# A nanobody against a Vibrio DUF3168 protein

The target, a DUF3168 domain-containing protein from Vibrio: MSEQLKAWIESLLDIKYQYSMGAWVDNETVQYMCAIYNMGGAPVDVDTRRPRFRILLVGPVNGRQFGATLLSDIELLIQESIDGTVPCGAAAIRAMTEPSGVGYTEENRPFVSVDFQLTY

The starting nanobody, numbered sequentially along its chain: EVKLVESGGGLVQPGGSLRLSCAASGSDLKLLFMGWYRQTPGKQRDLVADISIYGGAIYGDSVKGRFTISRDNTKNTVYLQMNSLKPEDTAVYYCYGLTRDNRQYWGQGTQVTVSS

Predicted starting complex, target first:
């Protein structure tokens, strides 16, 4: 399921993020990274039709000014979730939060996150 | 392994305040995110607030403006200041932590009850 979410995100964004599933590996030669975390749900519910995912977008080293670019990409994903397409195999996708505030790594990479919930 | 221990729950009147703390202990892990979920009986856990090790907080819609999450990275501790509490905030509050490689840790939960 996270692969279909990755494909959906990738199809919508102009920036070519380097995607990683379930882990973020900080590679200083890569300017834009997208990590997709499966946040899980209640493990005892046999109906797992609403998995939650966290999307983390990370911008360039020494690129604090690009935090607005990351937010714009997150807002595009949120808008598409409201009135556009859904990931392959899902019936719906919904943002569960507003985008985070912009954080900064020790290398001054901006990063933002947002949680989405898919419905099957 | 990482162990999360919550404290600060209890009974409070509507309009009151509580401050929750969650200390992470164990070996050698930096938690990329720490935060709080809450659960009422018969419902799924809902995100209350989350903060990354690098700053940047997110809040659930029902608590935005009333709750503030903060984090002391030197103590591996996250705090939730809960103001203007309402009966609807009554729940078990769970601390969680998420590592960079997607390992998730959960506390045992602390009860918050908002009632006259």
């Amino acid at each position: 399921m996270s692969e279909q979410l990755k494909a959906w995100i990738e199809s919508l964004l102009d920036i070519k993020y380097q995607y990683s599933m379930g882990a973020w590996v900080d590679n200083e030669t890569v300017q834009y990274m997208c990590a997709i975390y499966n946040m899980g749900g209640a493990p005892v519910d046999v109906d797992t039709r609403r998995p939650r995912f966290r999307i983390l977008l990370v911008g360039p080293v020494n690129g604090r000014q690009f935090g607005a670019t990351l937010l714009s990409d997150i807002e595009l994903l949120i808008q598409e979730s409201i009135d556009g397409t859904v990931p392959c195999g899902a019936a719906a996708i919904r943002a569960m939060t507003e985008p985070s505030g912009v954080g900064y790594t020790e290398e001054n990479r901006p990063f933002v996150s947002v949680d989405f919930q898919l419905t099957y | 392994e990482v162990k999360l221990v919550e404290s600060g729950g209890g009974l409070v009147q509507p309009g009151g305040s509580l401050r929750l703390s969650c200390a992470a202990s164990g070996s050698d892990l930096k938690l990329l995110f720490m935060g709080w979920y809450r659960q009422t009986p018969g419902k799924q856990r809902d995100l209350v607030a989350d903060i990354s090790i690098y700053g940047g907080a997110i809040y659930g819609d029902s608590v935005k403006g009333r709750f503030t999450i903060s984090r002391d990275n030197t103590k591996n501790t996250v705090y939730l200041q809960m103001n203007s509490l309402k009966p609807e905030d009554t729940a078990v509050y769970y601390c969680y932590g998420l590592t960079r490689d997607n390992r998730q840790y959960w506390g045992q939960g602390t009860q918050v009850t908002v009632s006259s």

Every structure and every change in binding here was predicted by computation, and none was checked by experiment.

## CDR1, CDR2 and the target's strands

We begin with p.Phe33Tyr + p.Tyr54Thr. In the binder's CDR1, Phe33 rested against the target's Arg54 and Ser113. In CDR2, Tyr54 lay against the target's Trp24, Tyr104, Thr105 and Phe111, with a backbone-to-backbone hydrogen bond to Tyr104.

In silico, this variant's affinity fell far below that of the starting design. The pose shifted: Tyr33 moved to the target's Tyr37 and Asn38, Thr54 only grazed its Met39, and the binder's Leu32 and Arg100 lost interactions with the target's Trp24. Removing a large ring was a plausible cause, but the two replacements could not be judged separately.

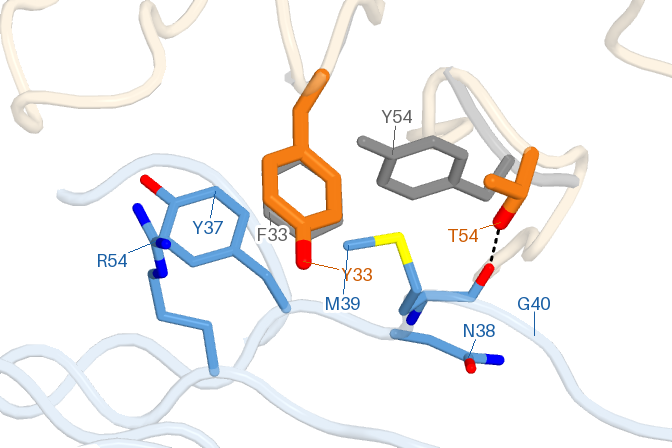
The p.Phe33Tyr + p.Tyr54Thr sites, old binder overlaid on the new pose, with old side chains gray, new ones orange, and target residues including Tyr37, Met39 and Arg54 blue. Here and below, any dashes link polar atoms that lie close in one sampled model; a bond that most other predictions lack is treated as absent in the text.

Round two tried p.Leu32Gln, at a CDR1 leucine that leaned on the target's Trp24. The short version: likely much worse binding. The binder could no longer be placed reliably on the target. Presumably a polar amide was a poor substitute for a hydrocarbon beside the tryptophan ring.

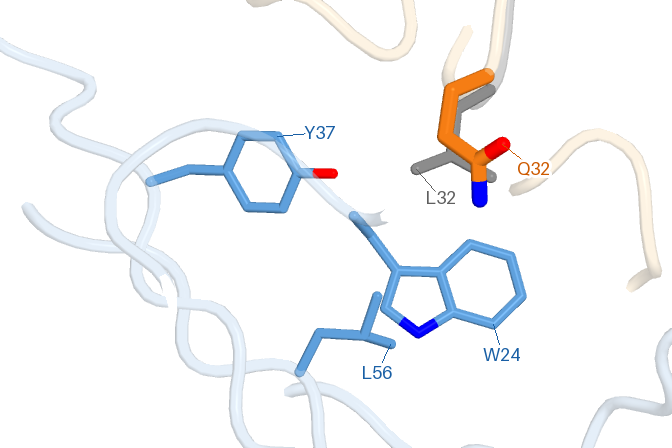
The p.Leu32Gln site with target residues Trp24, Tyr37 and Leu56.

Next came p.Ser52Arg + p.Gly55Pro, both in CDR2. The binder's Ser52 sat against the target's Phe111, and its Gly55 brushed the target's Gly103. Carrying this pair, the binder was predicted to be severely impaired, and no dependable pose emerged. Arginine adds bulk and charge, while proline restricts a backbone that glycine leaves free, so either could have been responsible.

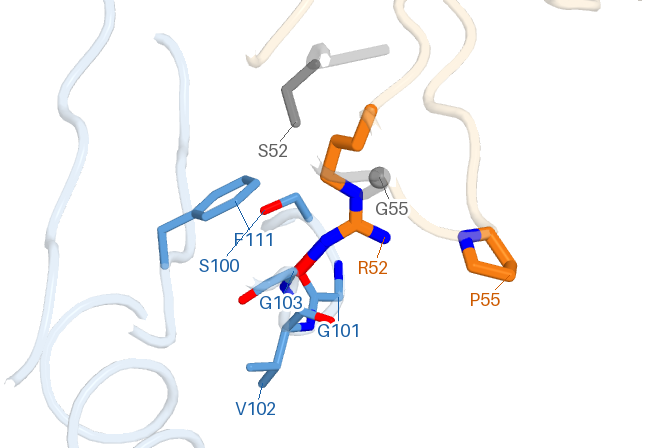
The p.Ser52Arg + p.Gly55Pro sites with target residues Ser100 through Gly103 and Phe111.

Round four was p.Ser52Gly + p.Tyr96Asp. It removed the serine side chain beside the target's Phe111 and replaced a CDR3 tyrosine that hydrogen-bonded to the target's Arg54. Computed affinity dropped sharply relative to the best design so far, and the pose was again uncertain. An aspartate might seem a natural partner for arginine, but the pairing could not be assessed, nor could we assign the loss to either replacement.

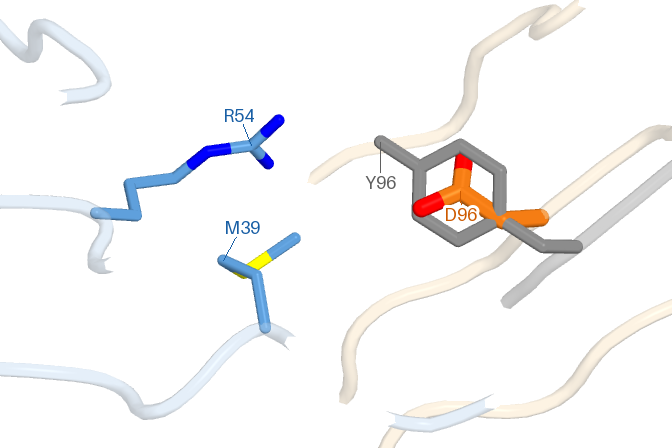
The p.Tyr96Asp site with target residues Met39 and Arg54.

## CDR3 and CDR2 along the target's backbone

With p.Gln104Asn, we come to a CDR3 glutamine that lay against the target's Met39 and hydrogen-bonded to the backbone of its Asn38 and Met39. In brief: likely no change in binding. The shorter asparagine only skimmed target residues Met39 through Gly41, while the binder's Leu32 picked up the target's Tyr37. The lost hydrogen bonds were apparently dispensable or compensated for, and the starting design stayed in place.

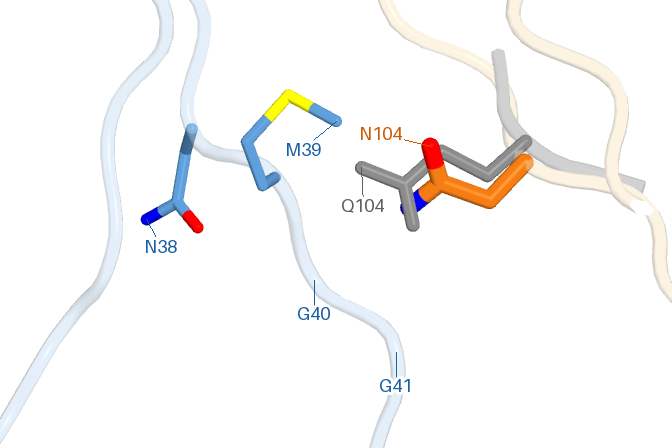
The p.Gln104Asn site with target residues Asn38, Met39, Gly40 and Gly41.

Round six made p.Tyr54Gln by itself, replacing the binder's ring that lay among the target's Trp24, Tyr104, Thr105 and Phe111. With this replacement, the binder was predicted to bind far more weakly than the best design so far. It had no trustworthy pose. Glutamine can form hydrogen bonds but lacks a broad, flat face, which suggested that this aromatic patch needed the ring, consistent with round one.

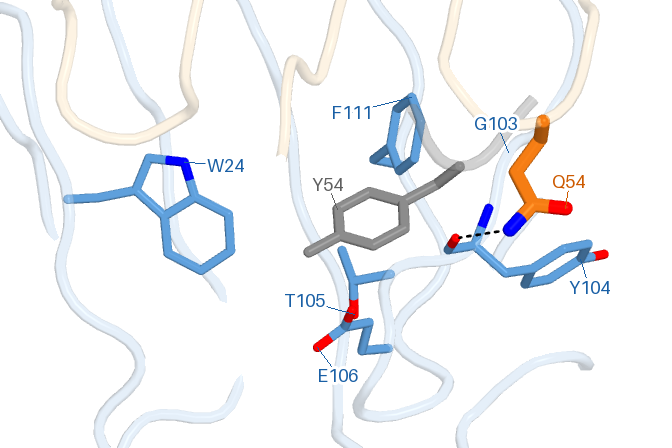
The p.Tyr54Gln site with target residues Trp24, Tyr104, Thr105 and Phe111.

Then came p.Ala57Pro + p.Arg103Asn. The binder's Ala57, in CDR2, lightly touched the target's Ser100 and Gly101, while its Arg103, in CDR3, had no lasting contact. In silico, affinity was on par with the best design so far. Pro57 formed a backbone hydrogen bond with the target's Gly101, and Asn103 stayed clear. The new bond brought no evident net benefit, and the pair was not kept.

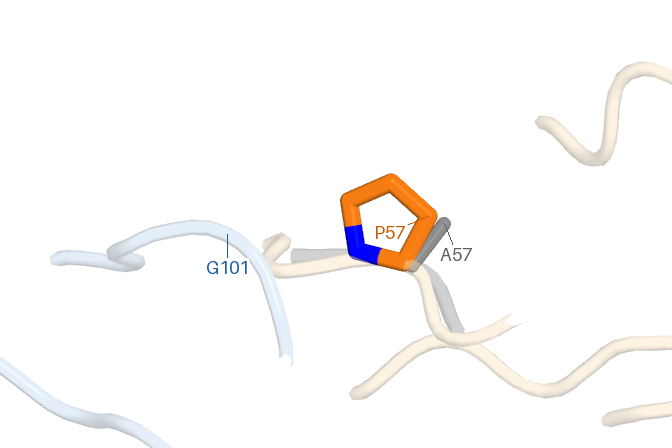
The p.Ala57Pro site with the target's Gly101.

Round eight took p.Ser52Arg alone, at the binder's small serine against the target's Phe111. The verdict: likely far worse binding. Once more, no reliable pose was found. Arginine was therefore enough to produce a loss like that of round three, perhaps because a long, charged side chain could not be accommodated there. The effect of proline at binder position 55 remained unknown.

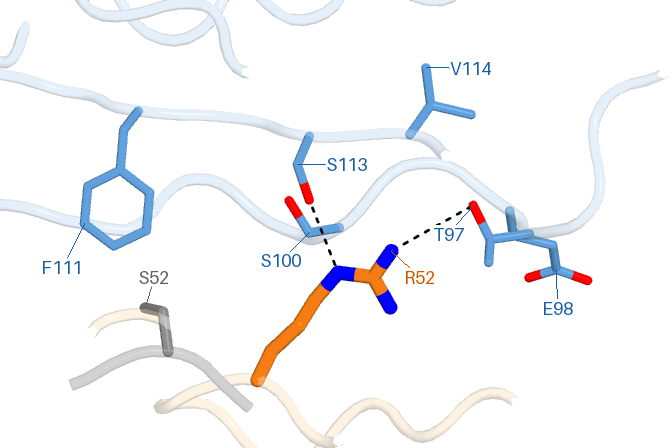
The p.Ser52Arg site with target residues including Thr97, Ser100, Phe111 and Ser113.

Round nine tried p.Ala57Asn, at the binder's alanine that skimmed the target's Ser100 and Gly101. Carrying it, the binder was improved in predicted binding, and this became the best design so far. Asn57 made a backbone-to-backbone hydrogen bond with the target's Gly101. That may have helped, but the proline variant had made such a bond without a gain, so the contact did not fully explain the result.

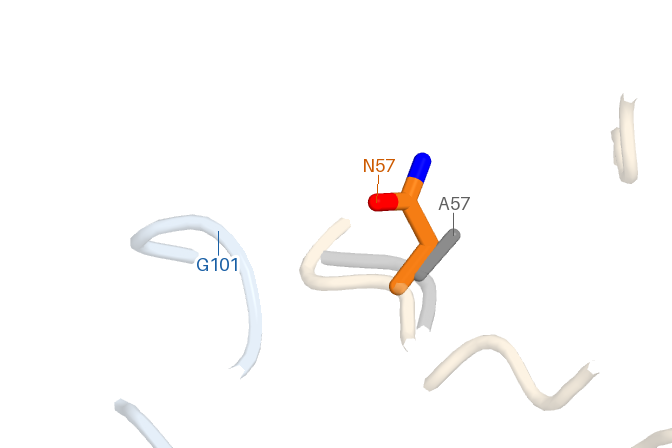
The p.Ala57Asn site with the target's Gly101.

## Around the target's Phe111 and Met39

On the Asn57 design came p.Phe33Trp. Here the binder's Phe33 lay against the target's Arg54, Phe111 and Ser113. The variant's modelled affinity declined steeply relative to the best design so far. Trp33 contacted the target's Tyr37, Arg54, Leu56 and Phe111, but the binder's Asn57 lost its bond to the target's Gly101. In this sequence, the larger ring may have been accommodated at the expense of CDR2.

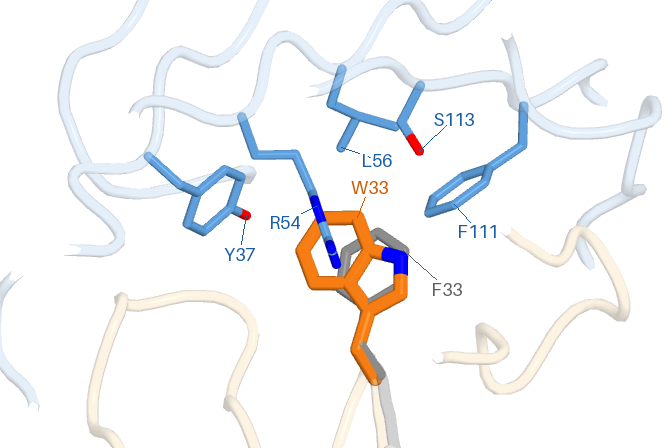
The p.Phe33Trp site with target residues Tyr37, Arg54, Leu56, Phe111 and Ser113.

Round eleven combined p.Leu29Ser + p.Gln104His. The binder's Leu29, in CDR1, had no persistent contact, and its Gln104 hydrogen-bonded to the backbone of the target's Asn38. The short version: likely better binding, and both replacements were carried forward.

His104 kept that bond and settled against the target's Met39, while the binder's framework Arg45 reached the target's Val44. Ser29 remained out of contact. A ring that can both hydrogen-bond and cover a methionine seemed well suited here, although the credit belonged to the pair.

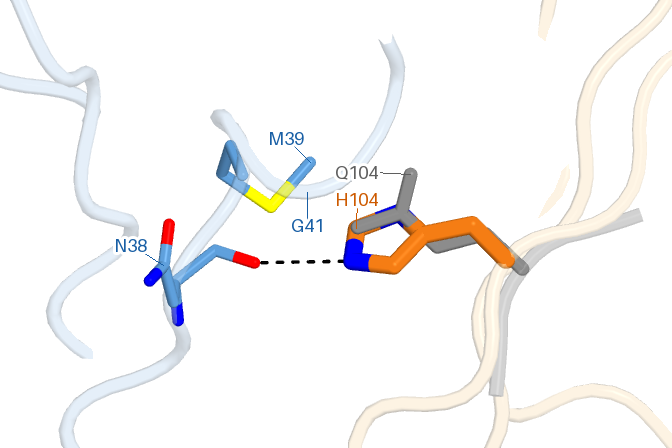
The p.Gln104His site with target residues Asn38, Met39 and Gly41.

Next was p.Gly56Met, at a CDR2 glycine that only grazed target residues Ser100 through Gly103. With methionine there, the binder was predicted to be greatly impaired relative to the best design so far.

Met56 pressed against the target's Ser100, Gly101, Gly103, Phe111 and Val112. But the binder's Leu32 and Phe33 both lost the target's Phe111, and Phe33 also lost its Ser113. The added side chain probably pushed CDR1 away, so the new contacts came at the cost of existing ones.

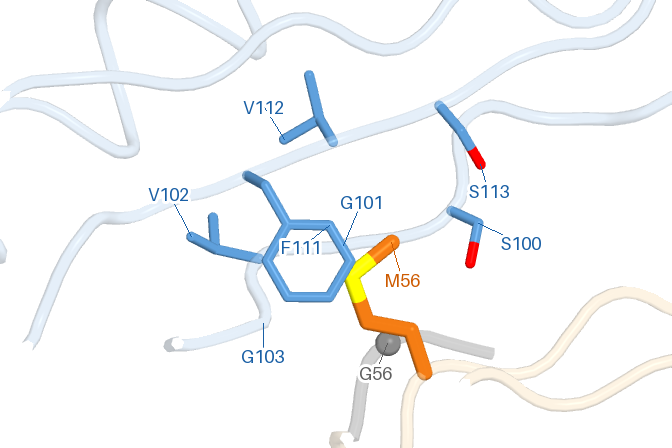
The p.Gly56Met site with target residues including Ser100, Gly101, Gly103, Phe111 and Val112.

Round thirteen revisited p.Phe33Trp, now with Ser29 and His104 in the binder. As before, Phe33 rested on the target's Arg54, Phe111 and Ser113. In silico, affinity improved over the best design so far, and the tryptophan was kept.

Trp33 met the same target residues as in round ten: Tyr37, Arg54, Leu56 and Phe111. This time the binder's Asn57 held its bond and its Tyr54 gained the target's Gly103, although contacts were lost elsewhere, including the backbone bond from binder Asn102 to target Gly22. The broad ring apparently paid off when CDR2 stayed seated. How the intervening replacements might have allowed that was unclear.

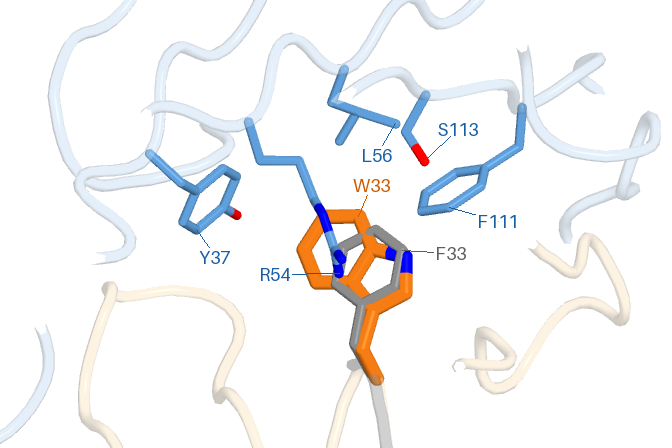
The p.Phe33Trp site in the Ser29 and His104 binder, with target residues Tyr37, Arg54, Leu56, Phe111 and Ser113.

## CDR2 and CDR3 beside the target's loops

Round fourteen made p.Asn57Ser, where the binder's backbone was bonded to the target's Gly101. In short: likely no change in binding, so asparagine stayed. Ser57 preserved the bond, and the binder's Arg45 added a contact with the target's Pro43. A bond between backbones could plausibly survive an exchange of side chains.

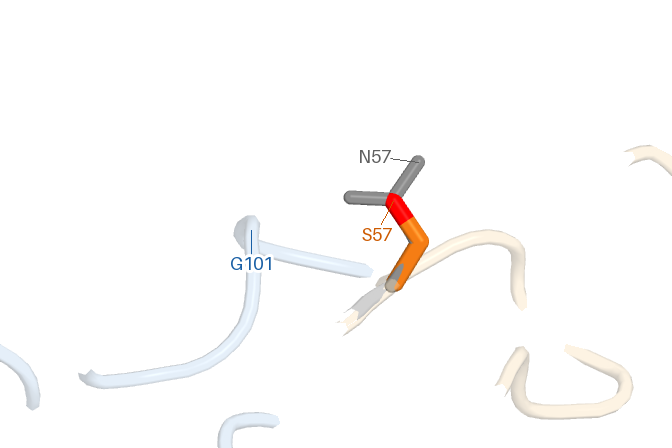
The p.Asn57Ser site with the target's Gly101.

Then came p.Thr99Ile, at a CDR3 threonine in only glancing contact with the target's Tyr37. Carrying it, the binder was predicted to bind less well than the best design so far. Ile99 remained just as peripheral, and the binder even regained contacts, from its Asn102 to the target's Gly22 and from its Trp106 to the target's Ala42. The contacts did not explain the decline, though threonine's hydroxyl may have supported the loop.

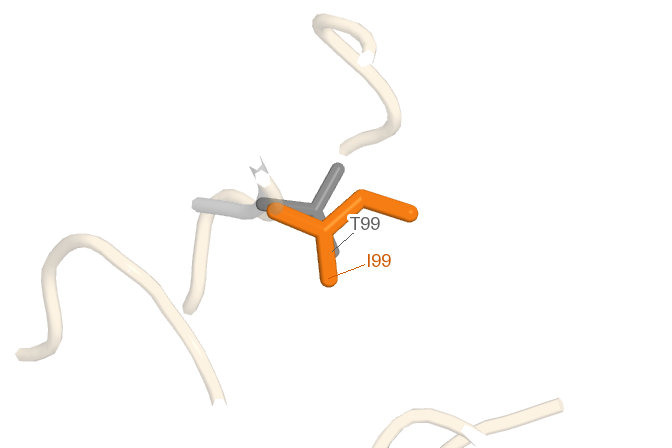
The p.Thr99Ile site, with no target residue near enough to be drawn.

Round sixteen tried p.Arg100Gly. This CDR3 arginine lay against the target's Trp24, while its backbone hydrogen-bonded to the target's Trp24 and Tyr37. Computed affinity was level with the best design so far, which was retained. Gly100 lost the packing but kept the backbone bonds, suggesting that the main chain did the important work. Meanwhile, the binder's Tyr96 traded its bond to the target's Arg54 for contact with the target's Met39.

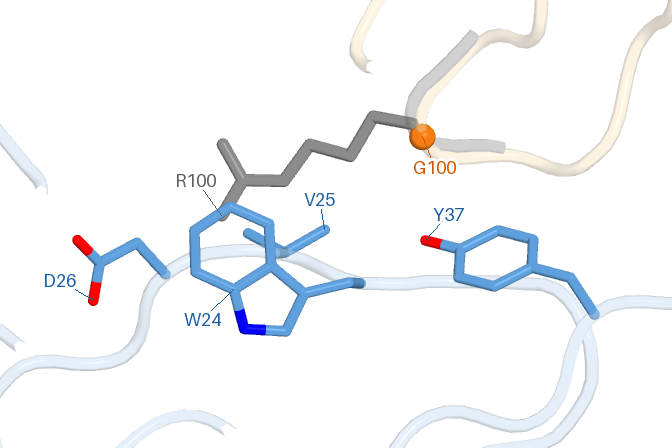
The p.Arg100Gly site with target residues Trp24, Val25, Asp26 and Tyr37.

In p.Ile58Thr, the residue replaced was a CDR2 isoleucine resting on the target's Thr97 and Ser100. The summary: likely no change in binding, and isoleucine stayed. Thr58 kept only the target's Thr97, and the binder's Tyr96 again exchanged the target's Arg54 for its Met39. This fairly polar stretch of the target seemed not to demand a large hydrophobic partner.

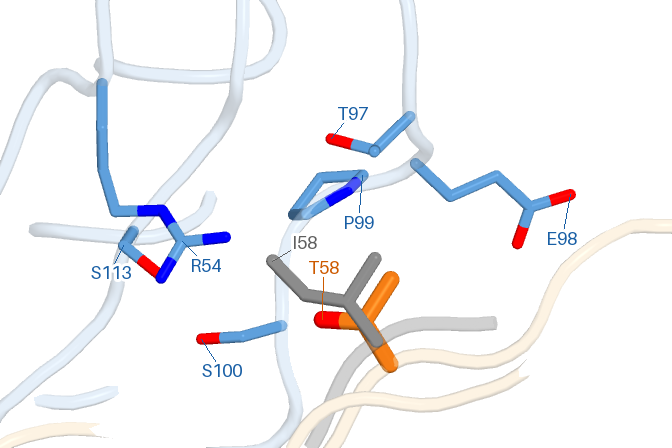
The p.Ile58Thr site with target residues including Thr97, Glu98, Pro99 and Ser100.

Round eighteen, p.Asn57Ala, restored the original residue at the binder position bonded to the target's Gly101. With alanine back, predicted binding was essentially unchanged, and the best design so far stood. The backbone bond survived, while the binder's Tyr54 lost the target's Gly103 and its Tyr96 gained the target's Met39. Whatever asparagine had contributed in round nine, this later sequence apparently did not need it.

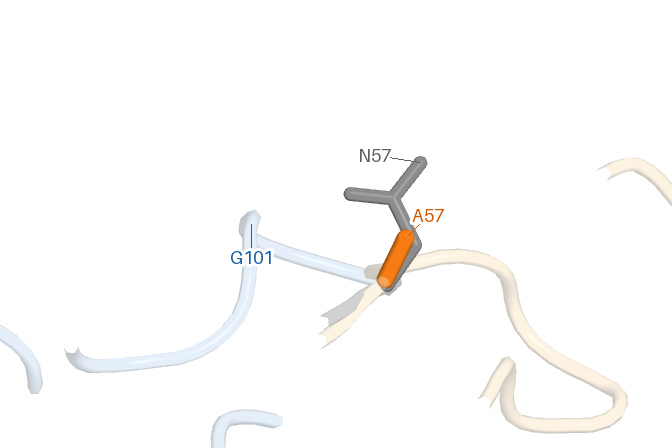
The p.Asn57Ala site with the target's Gly101.

Round nineteen paired p.Ile58Met + p.Tyr96Thr. The binder's Ile58 lay on the target's Thr97 and Ser100, and its Tyr96 hydrogen-bonded to the target's Arg54. In silico, affinity matched the best design so far, and neither replacement was kept.

Met58 retained the isoleucine's partners, Thr96 made no stable contact, and the binder's Tyr54 lost the target's Gly103. The tyrosine at binder position 96 thus looked dispensable here, so the loss in round four could not simply be blamed on its missing hydrogen bond.

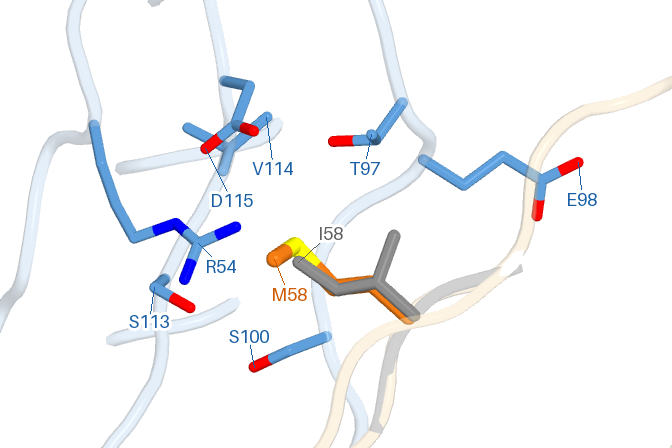
The p.Ile58Met site with target residues including Thr97, Glu98, Ser100 and Ser113.

## The whole interface

The best design overall came from round thirteen and carried p.Leu29Ser + p.Phe33Trp + p.Ala57Asn + p.Gln104His. It was predicted to bind far better than the start, with a confidently modelled interface.

Its sequence: EVKLVESGGGLVQPGGSLRLSCAASGSDSKLLWMGWYRQTPGKQRDLVADISIYGGNIYGDSVKGRFTISRDNTKNTVYLQMNSLKPEDTAVYYCYGLTRDNRHYWGQGTQVTVSS

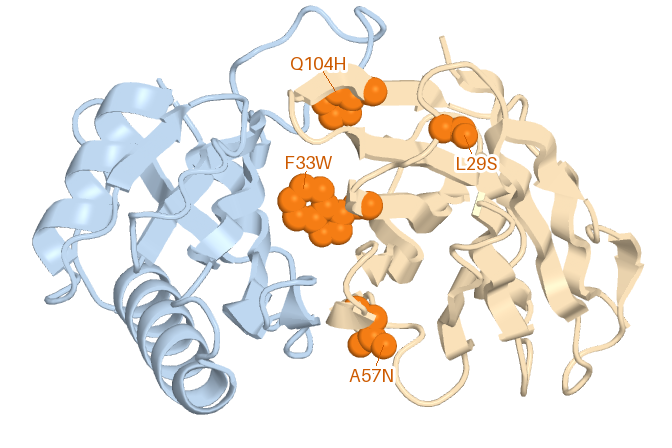
The final complex, with the target pale blue, the binder pale orange, and side chains that differ from the start as orange spheres.

So what does this target want? Above all, the predictions favored covering its Trp24 and Phe111, with a hydrophobic leucine at binder position 32 and an aromatic tyrosine at 54. Beside them, they favored keeping the binder's Ser52 and Gly56 small. Tryptophan at binder position 33 spanned the target's Tyr37, Arg54, Leu56 and Phe111, but helped only once Ser29 and His104 were present, the histidine lying against the target's Met39.

Around that core, the models favored backbone hydrogen bonds from binder positions 57 and 100 to the target's Gly101 and Trp24, with latitude in the side chains. Binder positions 58 and 96 also tolerated change in the later design. Salt bridges from binder Asp50 to target Arg54 and from binder Lys64 to target Glu98 appeared in both the starting and final models, as did the binder's Leu98 against the target's Tyr37 and Met39, but these binder residues were never varied.

The predictions argued against glutamine at binder positions 32 or 54, arginine at 52, methionine at 56 and isoleucine at 99. They favored adding bulk only where the neighboring contacts survived it, and judging each replacement within the sequence that would carry it.